# A nanobody against the UPF0102 protein A3I72_08485

A leucine on a helix rich in charged side chains stands out at this site on A3I72_08485, a UPF0102 protein from the Nitrospinae/Tectomicrobia group. All structures here were modelled, and computation rather than experiment decided whether a mutation strengthened binding, weakened it or left it alone.

Target sequence: MAREPARSGGARGEEAAGRHLEKCGYRILVRNYRGPRYEVDIVAEEKGVLAFVEVKTRRPGEDESGLLAVGPAKQHRIRRAAEHYLLTHPEARSAFCRFDVVIVEAGPGGEARPLRLLRDAFR

Starting nanobody: QVQLVESGGGLVQAGGSLRLSCAASRSISNITAMGWYRQAPGKQRELVADIVRFLPPYYADSVKGRFTIARDNAKNTAYLQMNSLKPEDTAVYYCNAEDLDDPENDLWGQGTQVTVSS

Here is the predicted structure of the unmutated complex.
């Protein structure tokens, strides 16, 4: 059976995270949102809450616990992308905002699979 | 050219308070974020607090509950209220602002010294 050309691991991870979020009741609004300087992987809505989601890929041998923490520099970048989203989407400004993390890892066939969803990972 | 000017630094005893101010030299219509960084001797500059238009303020873990950031958009001014100061808060504090019209080039102040004596 002919296979499609392989996509990069990051793109496969973000696609897998999106599908997982939908199964968890999220509605995906934007993938790979880019502000003027900063970006966030997924913008989604869950029960009236606007979630800005960072997707992290677990590498072989990597400790999951380190992946759940988002360092101050990354938090700063995600917050600035979120602000730009809110500046350009006035209808979203009344929603509570949340910052979530999804961890994925590559499966045996190169397919990314979700490992963990952490709601409210940072503020 | 727009410049940021910090004020309110100084020497204070542990347990005391200071209020830093940061004002833009003229109106900047598209400031998206303002914040405070600090740098102690021999250490890297660290983000202390920032405030953006539509999100709750951010605070470093080391200052949560003690520091409060506020912004007056009419005056293009950010404030950092620093309570319960500790000797480890001693540093040069720098104001920072992001202008949406020039996001590649943040605005920075010259810094103001905060010294907390035991």
């Amino acid at each position: 059976m002919a296979r499609e050309p392989a996509r990069s691991g990051g793109a496969r991870g973000e696609e897998a995270a999106g599908r997982h979020l939908e199964k968890c009741g999220y509605r995906i609004l934007v993938r790979n949102y880019r502000g003027p300087r900063y970006e966030v992987d997924i913008v989604a809505e869950e029960k009236g809450v606007l979630a800005f989601v960072e997707v992290k890929t677990r590498r072989p041998g990597e400790d999951e616990s380190g992946l759940l923490a988002v360092g101050p520099a990354k938090q700063h970048r995600i917050r600035r992308a979120a602000e730009h989203y809110l500046l350009t989407h006035p209808e979203a400004r009344s929603a509570f905002c949340r910052f979530d993390v999804v961890i994925v890892e590559a499966g045996p066939g190169g397919e990314a699979r979700p490992l963990r969803l952490l709601r409210d990972a940072f503020r | 050219q727009v410049q940021l000017v910090e004020s309110g630094g100084g020497l204070v005893q542990a347990g005391g308070s200071l209020r830093l101010s940061c004002a833009a030299s003229r109106s900047i219509s598209n400031i998206t974020a303002m914040g405070w960084y600090r740098q102690a001797p021999g250490k890297q500059r660290e983000l202390v607090a920032d405030i953006v238009r539509f999100l709750p303020p951010y605070y470093a873990d080391s200052v949560k509950g003690r520091f409060t950031i506020a912004r007056d958009n009419a005056k293009n001014t950010a404030y950092l209220q620093m309570n319960s100061l500790k000797p480890e808060d001693t540093a040069v504090y720098y104001c920072n602002a992001e202008d949406l019209d020039d996001p590649e080039n943040d605005l920075w102040g010259q810094g103001t010294q905060v010294t907390v004596s035991s």

Residues are numbered sequentially along each chain, not by an antibody scheme. That leucine, the target's Leu87, initially lay against the nanobody's Thr32 in CDR1 and Arg53 and Phe54 in CDR2. Each variant was built on and compared with the template, the best design up to that point.

## Arg37 and Arg79 of the target

D106G removed the side chain of the nanobody's Asp106, which formed a salt bridge from CDR3 to the target's Arg37. The variant was predicted to bind more weakly. It could not be placed reliably on the target, plausibly because glycine offers the arginine no counter-charge.

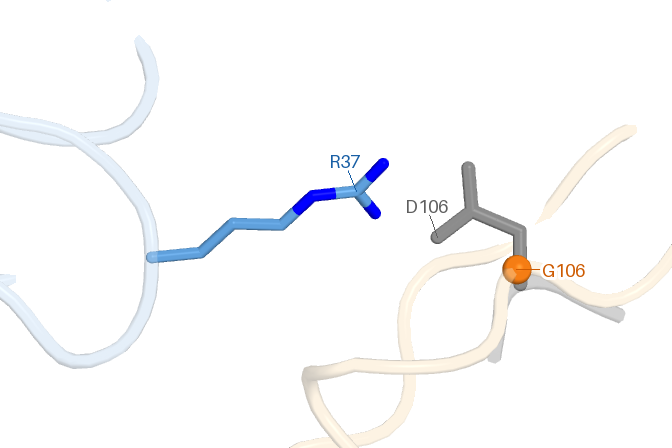
D106G near the target's Arg37, overlaid on the template's pose, with the old side chain gray, the new residue orange and the target blue. The close-ups each come from a single predicted structure, whose polar contacts are dashed; only those that persist from model to model count as bonds in the text.

L55M and D106P together replaced the CDR2 leucine resting on the target's Arg79 and the aspartate paired with Arg37. Predicted affinity decreased sharply, and the binding mode became uncertain. Proline lacks the charge and constrains the backbone, but either mutation may have contributed.

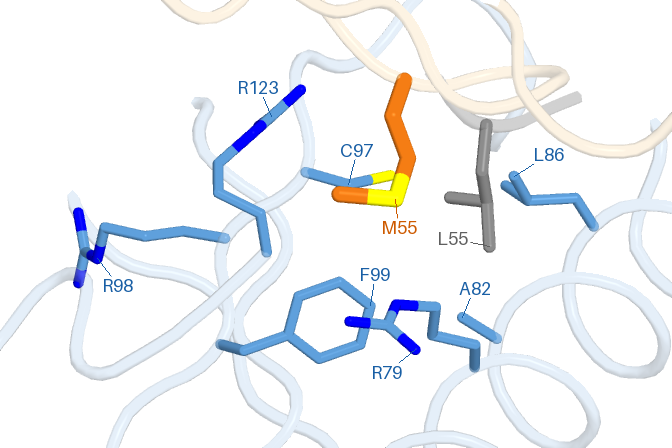
L55M with target residues including Arg79, Ala82, Leu86 and Cys97.

L55Q alone put an amide in place of the leucine that lay against the target's Arg79. This was predicted to weaken binding. No dependable complex emerged; a polar group may be a poor substitute where leucine could pack on the hydrocarbon stem of the arginine.

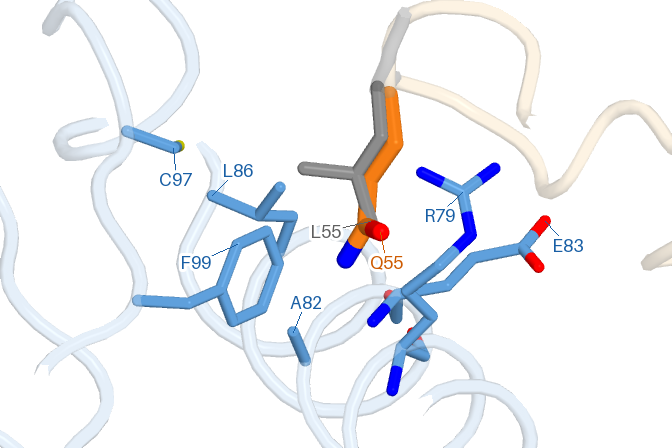
L55Q overlaid on the template's pose, near the target's Arg79, Ala82, Glu83 and Leu86.

## CDR2 and CDR3 along the helix and adjoining loop

R53E reversed the charge of a nanobody residue touching the target's Leu87, while E98M neutralized a CDR3 glutamate bridged to Arg80. The pair was predicted to bind more weakly, with no trustworthy orientation. Losing the salt bridge is one possible cause, though the two effects cannot be separated.

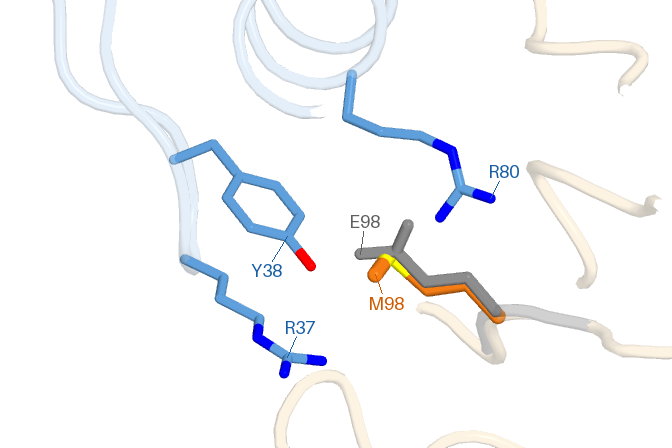
E98M overlaid on the template's pose, with the target's Arg37, Tyr38 and Arg80.

P57M changed a CDR2 proline that had no consistent contact with the target. Predicted affinity decreased, and the model no longer settled on a placement. Contacts do not explain this, but the proline may help shape the loop.

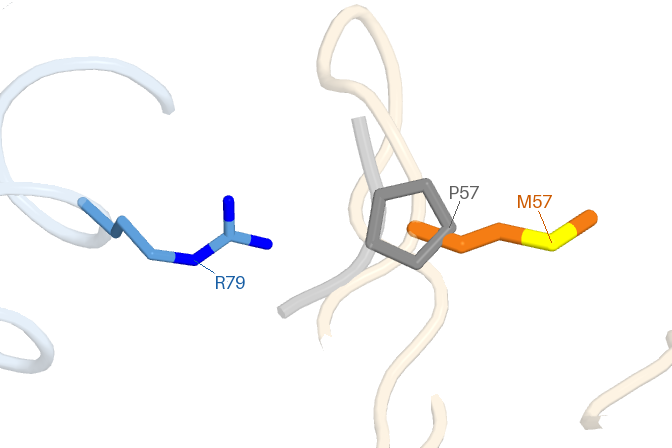
P57M beside the target's Arg79.

F54G stripped away the CDR2 ring that packed against the target's Leu87. Weaker binding was predicted. The complex was poorly defined, probably because glycine leaves that hydrophobic surface uncovered and loosens the loop.

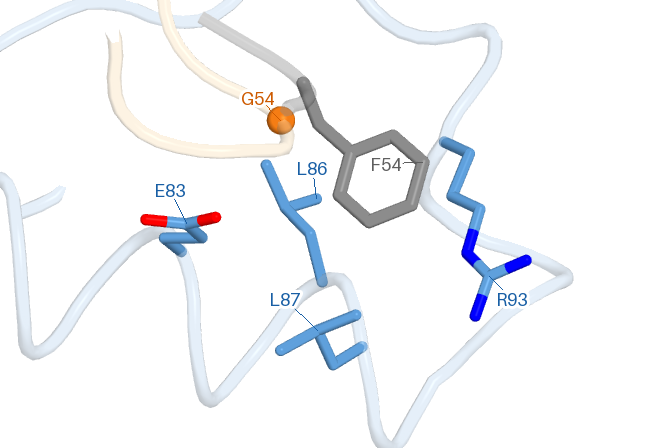
F54G overlaid on the template's pose, facing the target's Glu83, Leu86, Leu87 and Arg93.

E104I made a hydrophobic residue of a CDR3 glutamate that only grazed the target's Pro36. The mutation was predicted to weaken binding and left the pose in doubt. So slight a contact explains little, although negative charge may be useful near the target's Arg37.

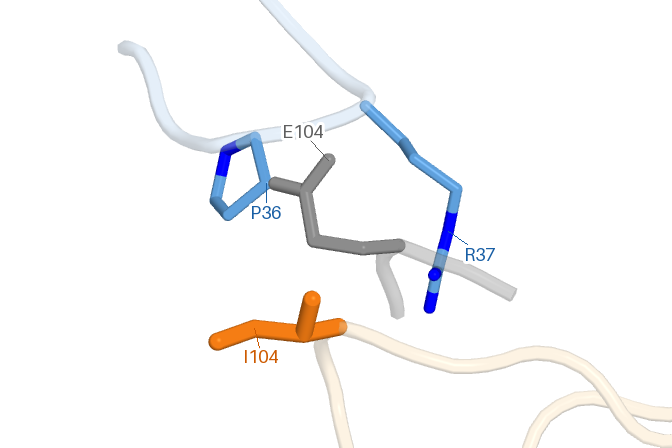
E104I near the target's Pro36 and Arg37.

P56R introduced a long, positive side chain at another CDR2 proline with no lasting target contact. This variant was expected to bind more weakly. No convincing arrangement was found, perhaps because the loop lost rigidity or because the site already carries many arginines.

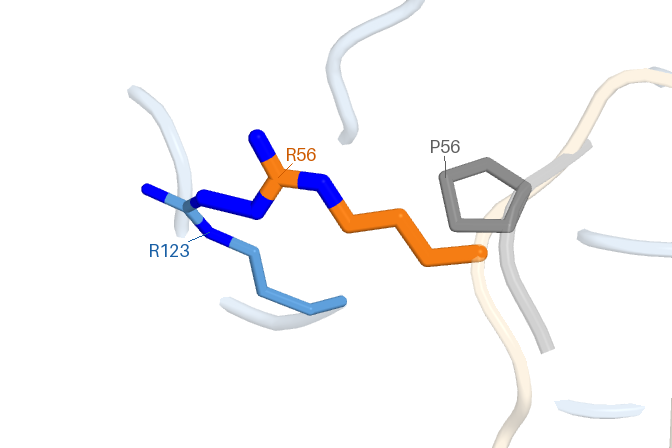
P56R with the target's Arg123.

## The helix from Arg79 to Leu87

A33L enlarged a CDR1 alanine that brushed the target's Arg80, and Y58F removed the hydroxyl from a CDR2 tyrosine that skimmed Pro72. Predicted affinity increased, and this variant became the template. The nanobody's Leu33 only lightly touched His76 and Arg80, whereas Phe58 packed on Arg79, a contact that Leu55 gave up. The backbone of Phe54 gained a hydrogen bond to the target's Glu83, Glu104 settled on Pro36, and Asp106 packed against Arg37. The interface seems to have seated more snugly, but neither mutation can be credited alone.

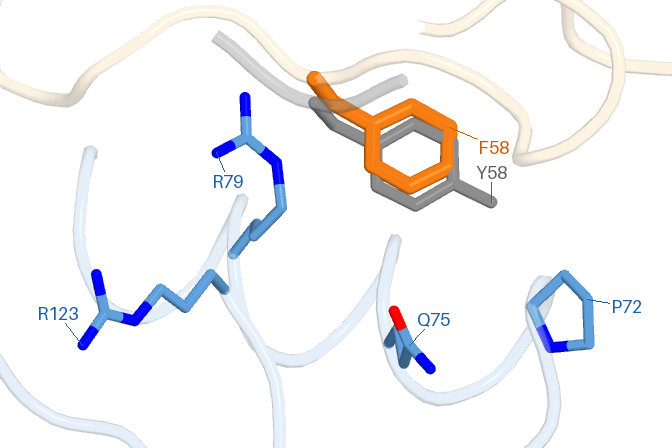
Y58F among the target's Pro72, Gln75, Arg79 and Arg123.

F54I and F58E replaced two CDR2 rings. Phe54 now lay against the target's Glu83, Leu86, Leu87 and Arg93, and Phe58 against Arg79. The variant was predicted to bind far more weakly and had no reliable pose. Lost aromatic packing is a likely reason, and offering Arg79 an acid did not rescue the pair.

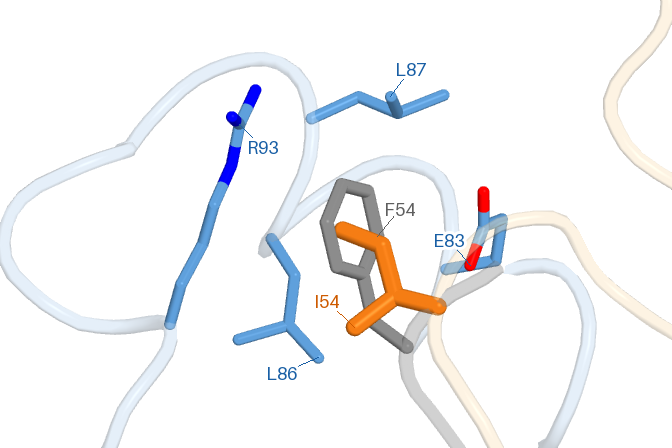
F54I, from the double variant, with the target's Glu83, Leu86, Leu87 and Arg93.

R53N shortened the nanobody arginine that packed on the target's Leu87 and hydrogen-bonded through its backbone to Glu83. The mutation was predicted to weaken binding. Asn53 kept the backbone bond and added side-chain bonding and packing with Glu83, but no longer reached Leu87. Elsewhere, Leu33 packed on Arg80 and Glu98 bridged to Arg37. These gains apparently did not make up for the arginine's reach or its positive charge near Glu83.

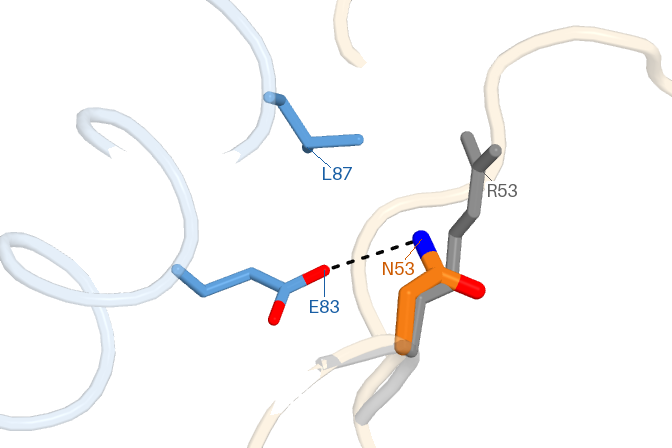
R53N beside the target's Glu83 and Leu87.

E98K reversed the charge of the CDR3 glutamate that packed on the target's Arg80 and formed a salt bridge with it. Predicted affinity decreased steeply. The nanobody could not be positioned with confidence, consistent with repulsion replacing attraction.

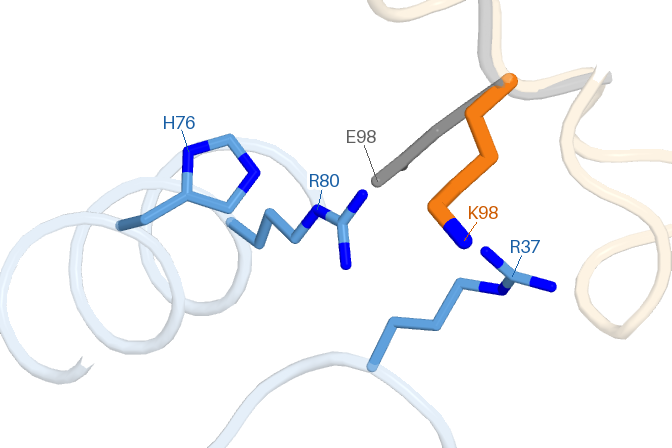
E98K overlaid on the template's pose, near the target's Arg37, His76 and Arg80.

F54I was then made alone, changing the ring that lay against the target's Glu83, Leu86, Leu87 and Arg93. Much weaker binding was predicted, again without a credible complex. This mutation was thus enough for a large loss without F58E. Hydrophobicity alone seems insufficient here, since a branched side chain cannot reproduce a broad, flat ring.

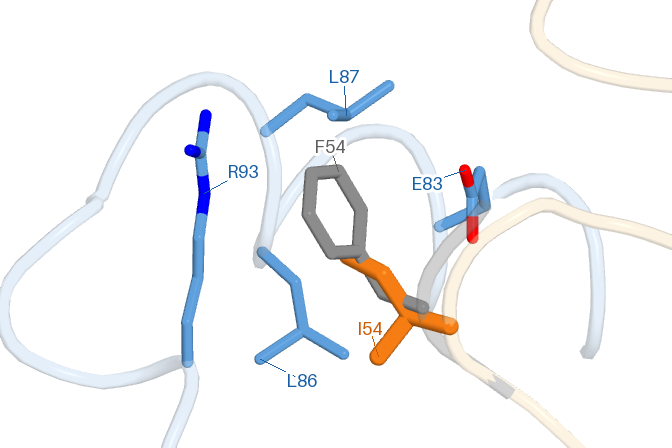
F54I alone, with the target's Glu83, Leu86, Leu87 and Arg93.

## The CDR3 edge and the residues around Glu83

N105Y placed a ring at a CDR3 asparagine that made only glancing contact with the target's Arg37. The variant was predicted to bind more tightly and was carried forward. Tyr105 itself had no steady target contact. However, the nanobody's Leu100 now packed on Arg80 and Glu83, and the Leu55 backbone hydrogen-bonded to Glu83, while Glu104 left Pro36. The benefit was probably indirect, through the way CDR3 sat.

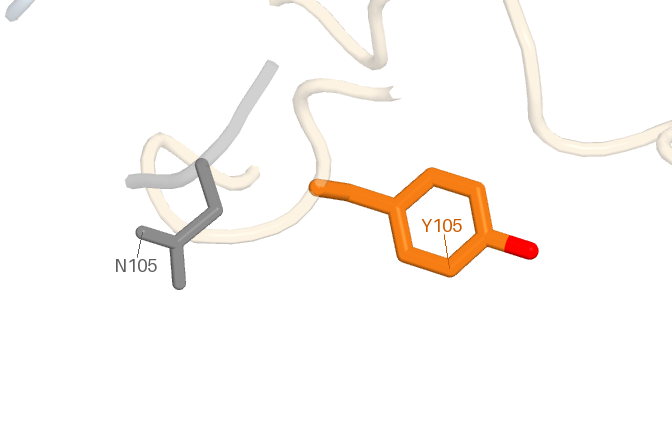
N105Y with the earlier nanobody overlaid on the new pose, and no target residue close enough to draw.

F54H put a smaller, polar ring at the position covering the target's Glu83, Leu86, Leu87 and Arg93. Predicted affinity decreased. His54 retained that packing and the backbone bond to Glu83, and even added a side-chain hydrogen bond to it, but the bond from the Leu55 backbone disappeared. Taken with glycine and isoleucine, this suggests a need for a ring that is both large and nonpolar.

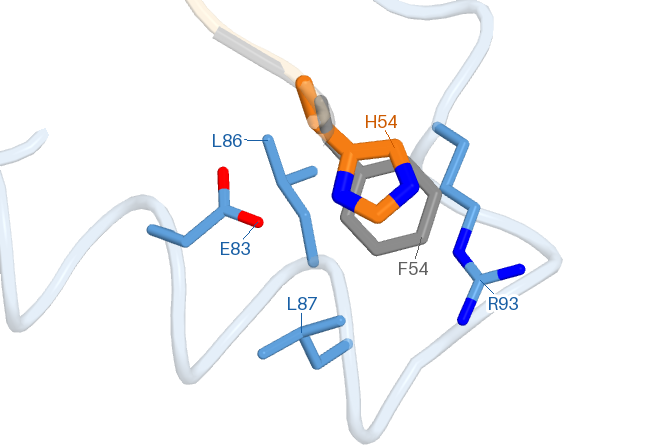
F54H facing the target's Glu83, Leu86, Leu87 and Arg93.

V52Y enlarged a CDR2 valine that packed on the target's Glu83. It was predicted to strengthen binding, giving a new template. Tyr52 kept that contact and also reached Arg79, with both packing and a hydrogen bond. Tyrosine probably suits these long, charged side chains because its ring can lie against their stems while its hydroxyl meets a polar tip.

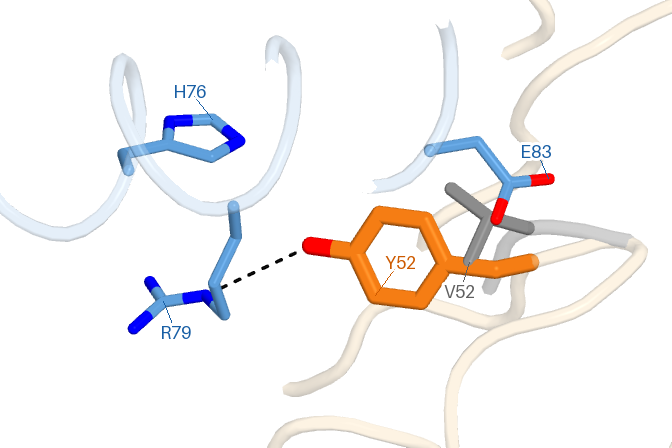
V52Y among the target's His76, Arg79 and Glu83.

D102L swapped a CDR3 aspartate, which scarcely met the target's Arg37, for leucine. Predicted affinity was essentially unchanged, and the template was retained. Leu102 made no consistent target contact, so this position appears peripheral.

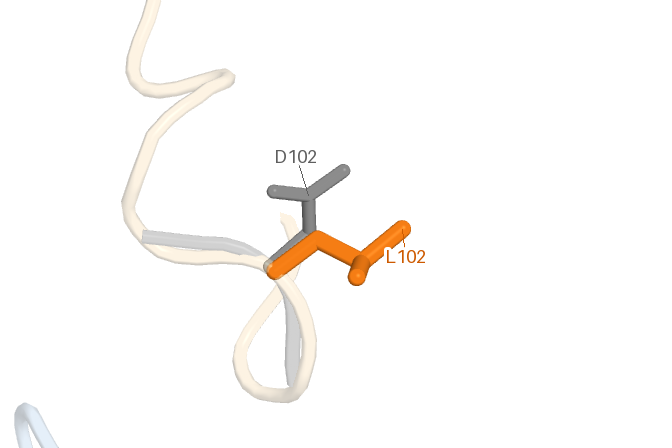
D102L, with no target residue near enough to be shown.

## The resulting complex

The best design carried A33L, V52Y, Y58F and N105Y. It was predicted to bind far more tightly than the starting nanobody, with a confidently modelled interface.

Final nanobody: QVQLVESGGGLVQAGGSLRLSCAASRSISNITLMGWYRQAPGKQRELVADIYRFLPPFYADSVKGRFTIARDNAKNTAYLQMNSLKPEDTAVYYCNAEDLDDPEYDLWGQGTQVTVSS

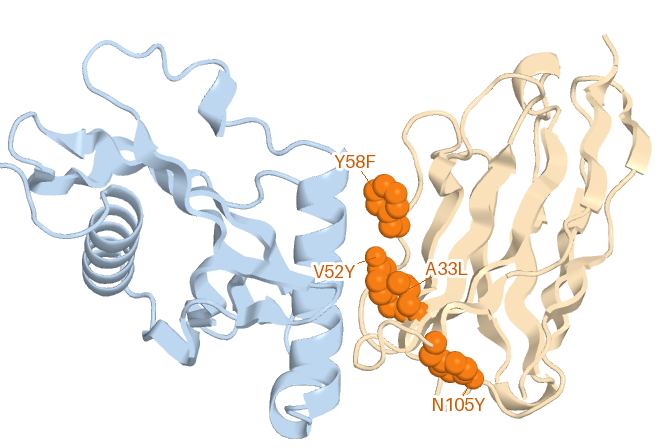
The whole final complex, with the target pale blue, the nanobody pale orange and side chains that differ from the start as orange spheres.

## What the target wants from a binder

The predictions favor a CDR2 fitted closely to the target's helix. Phenylalanine at nanobody position 54 covers Leu86, Leu87 and the neighboring Glu83 and Arg93. Tyr52 and Phe58 lie against Arg79, and Leu55 packs on a patch that includes Ala82, Leu86 and Cys97. The backbone at positions 53 to 55 hydrogen-bonds to the target's Glu83, which may be why the prolines at 56 and 57 were best kept. Arginine was preferred to asparagine at 53.

In CDR3, they favor acids at 98 and 106, with Glu98 pairing with the target's Arg37 and Arg80, and Asp106 with Arg37. Glutamate was also preferred to isoleucine at 104, and tyrosine at 105 seems to help indirectly. The nanobody's Leu100 and Asp101 meet His84, Pro103 meets Pro36 and Arg37, and Leu47 and Asp50 meet His76, though none of these positions was varied.

The predictions argue most strongly against lysine at 98 and isoleucine at 54. They also disfavor glycine or histidine at 54, glutamine at 55 and loss of the acid at 106. An extra hydrogen bond to the target's Glu83 did not by itself raise predicted affinity when the mutation cost a contact elsewhere.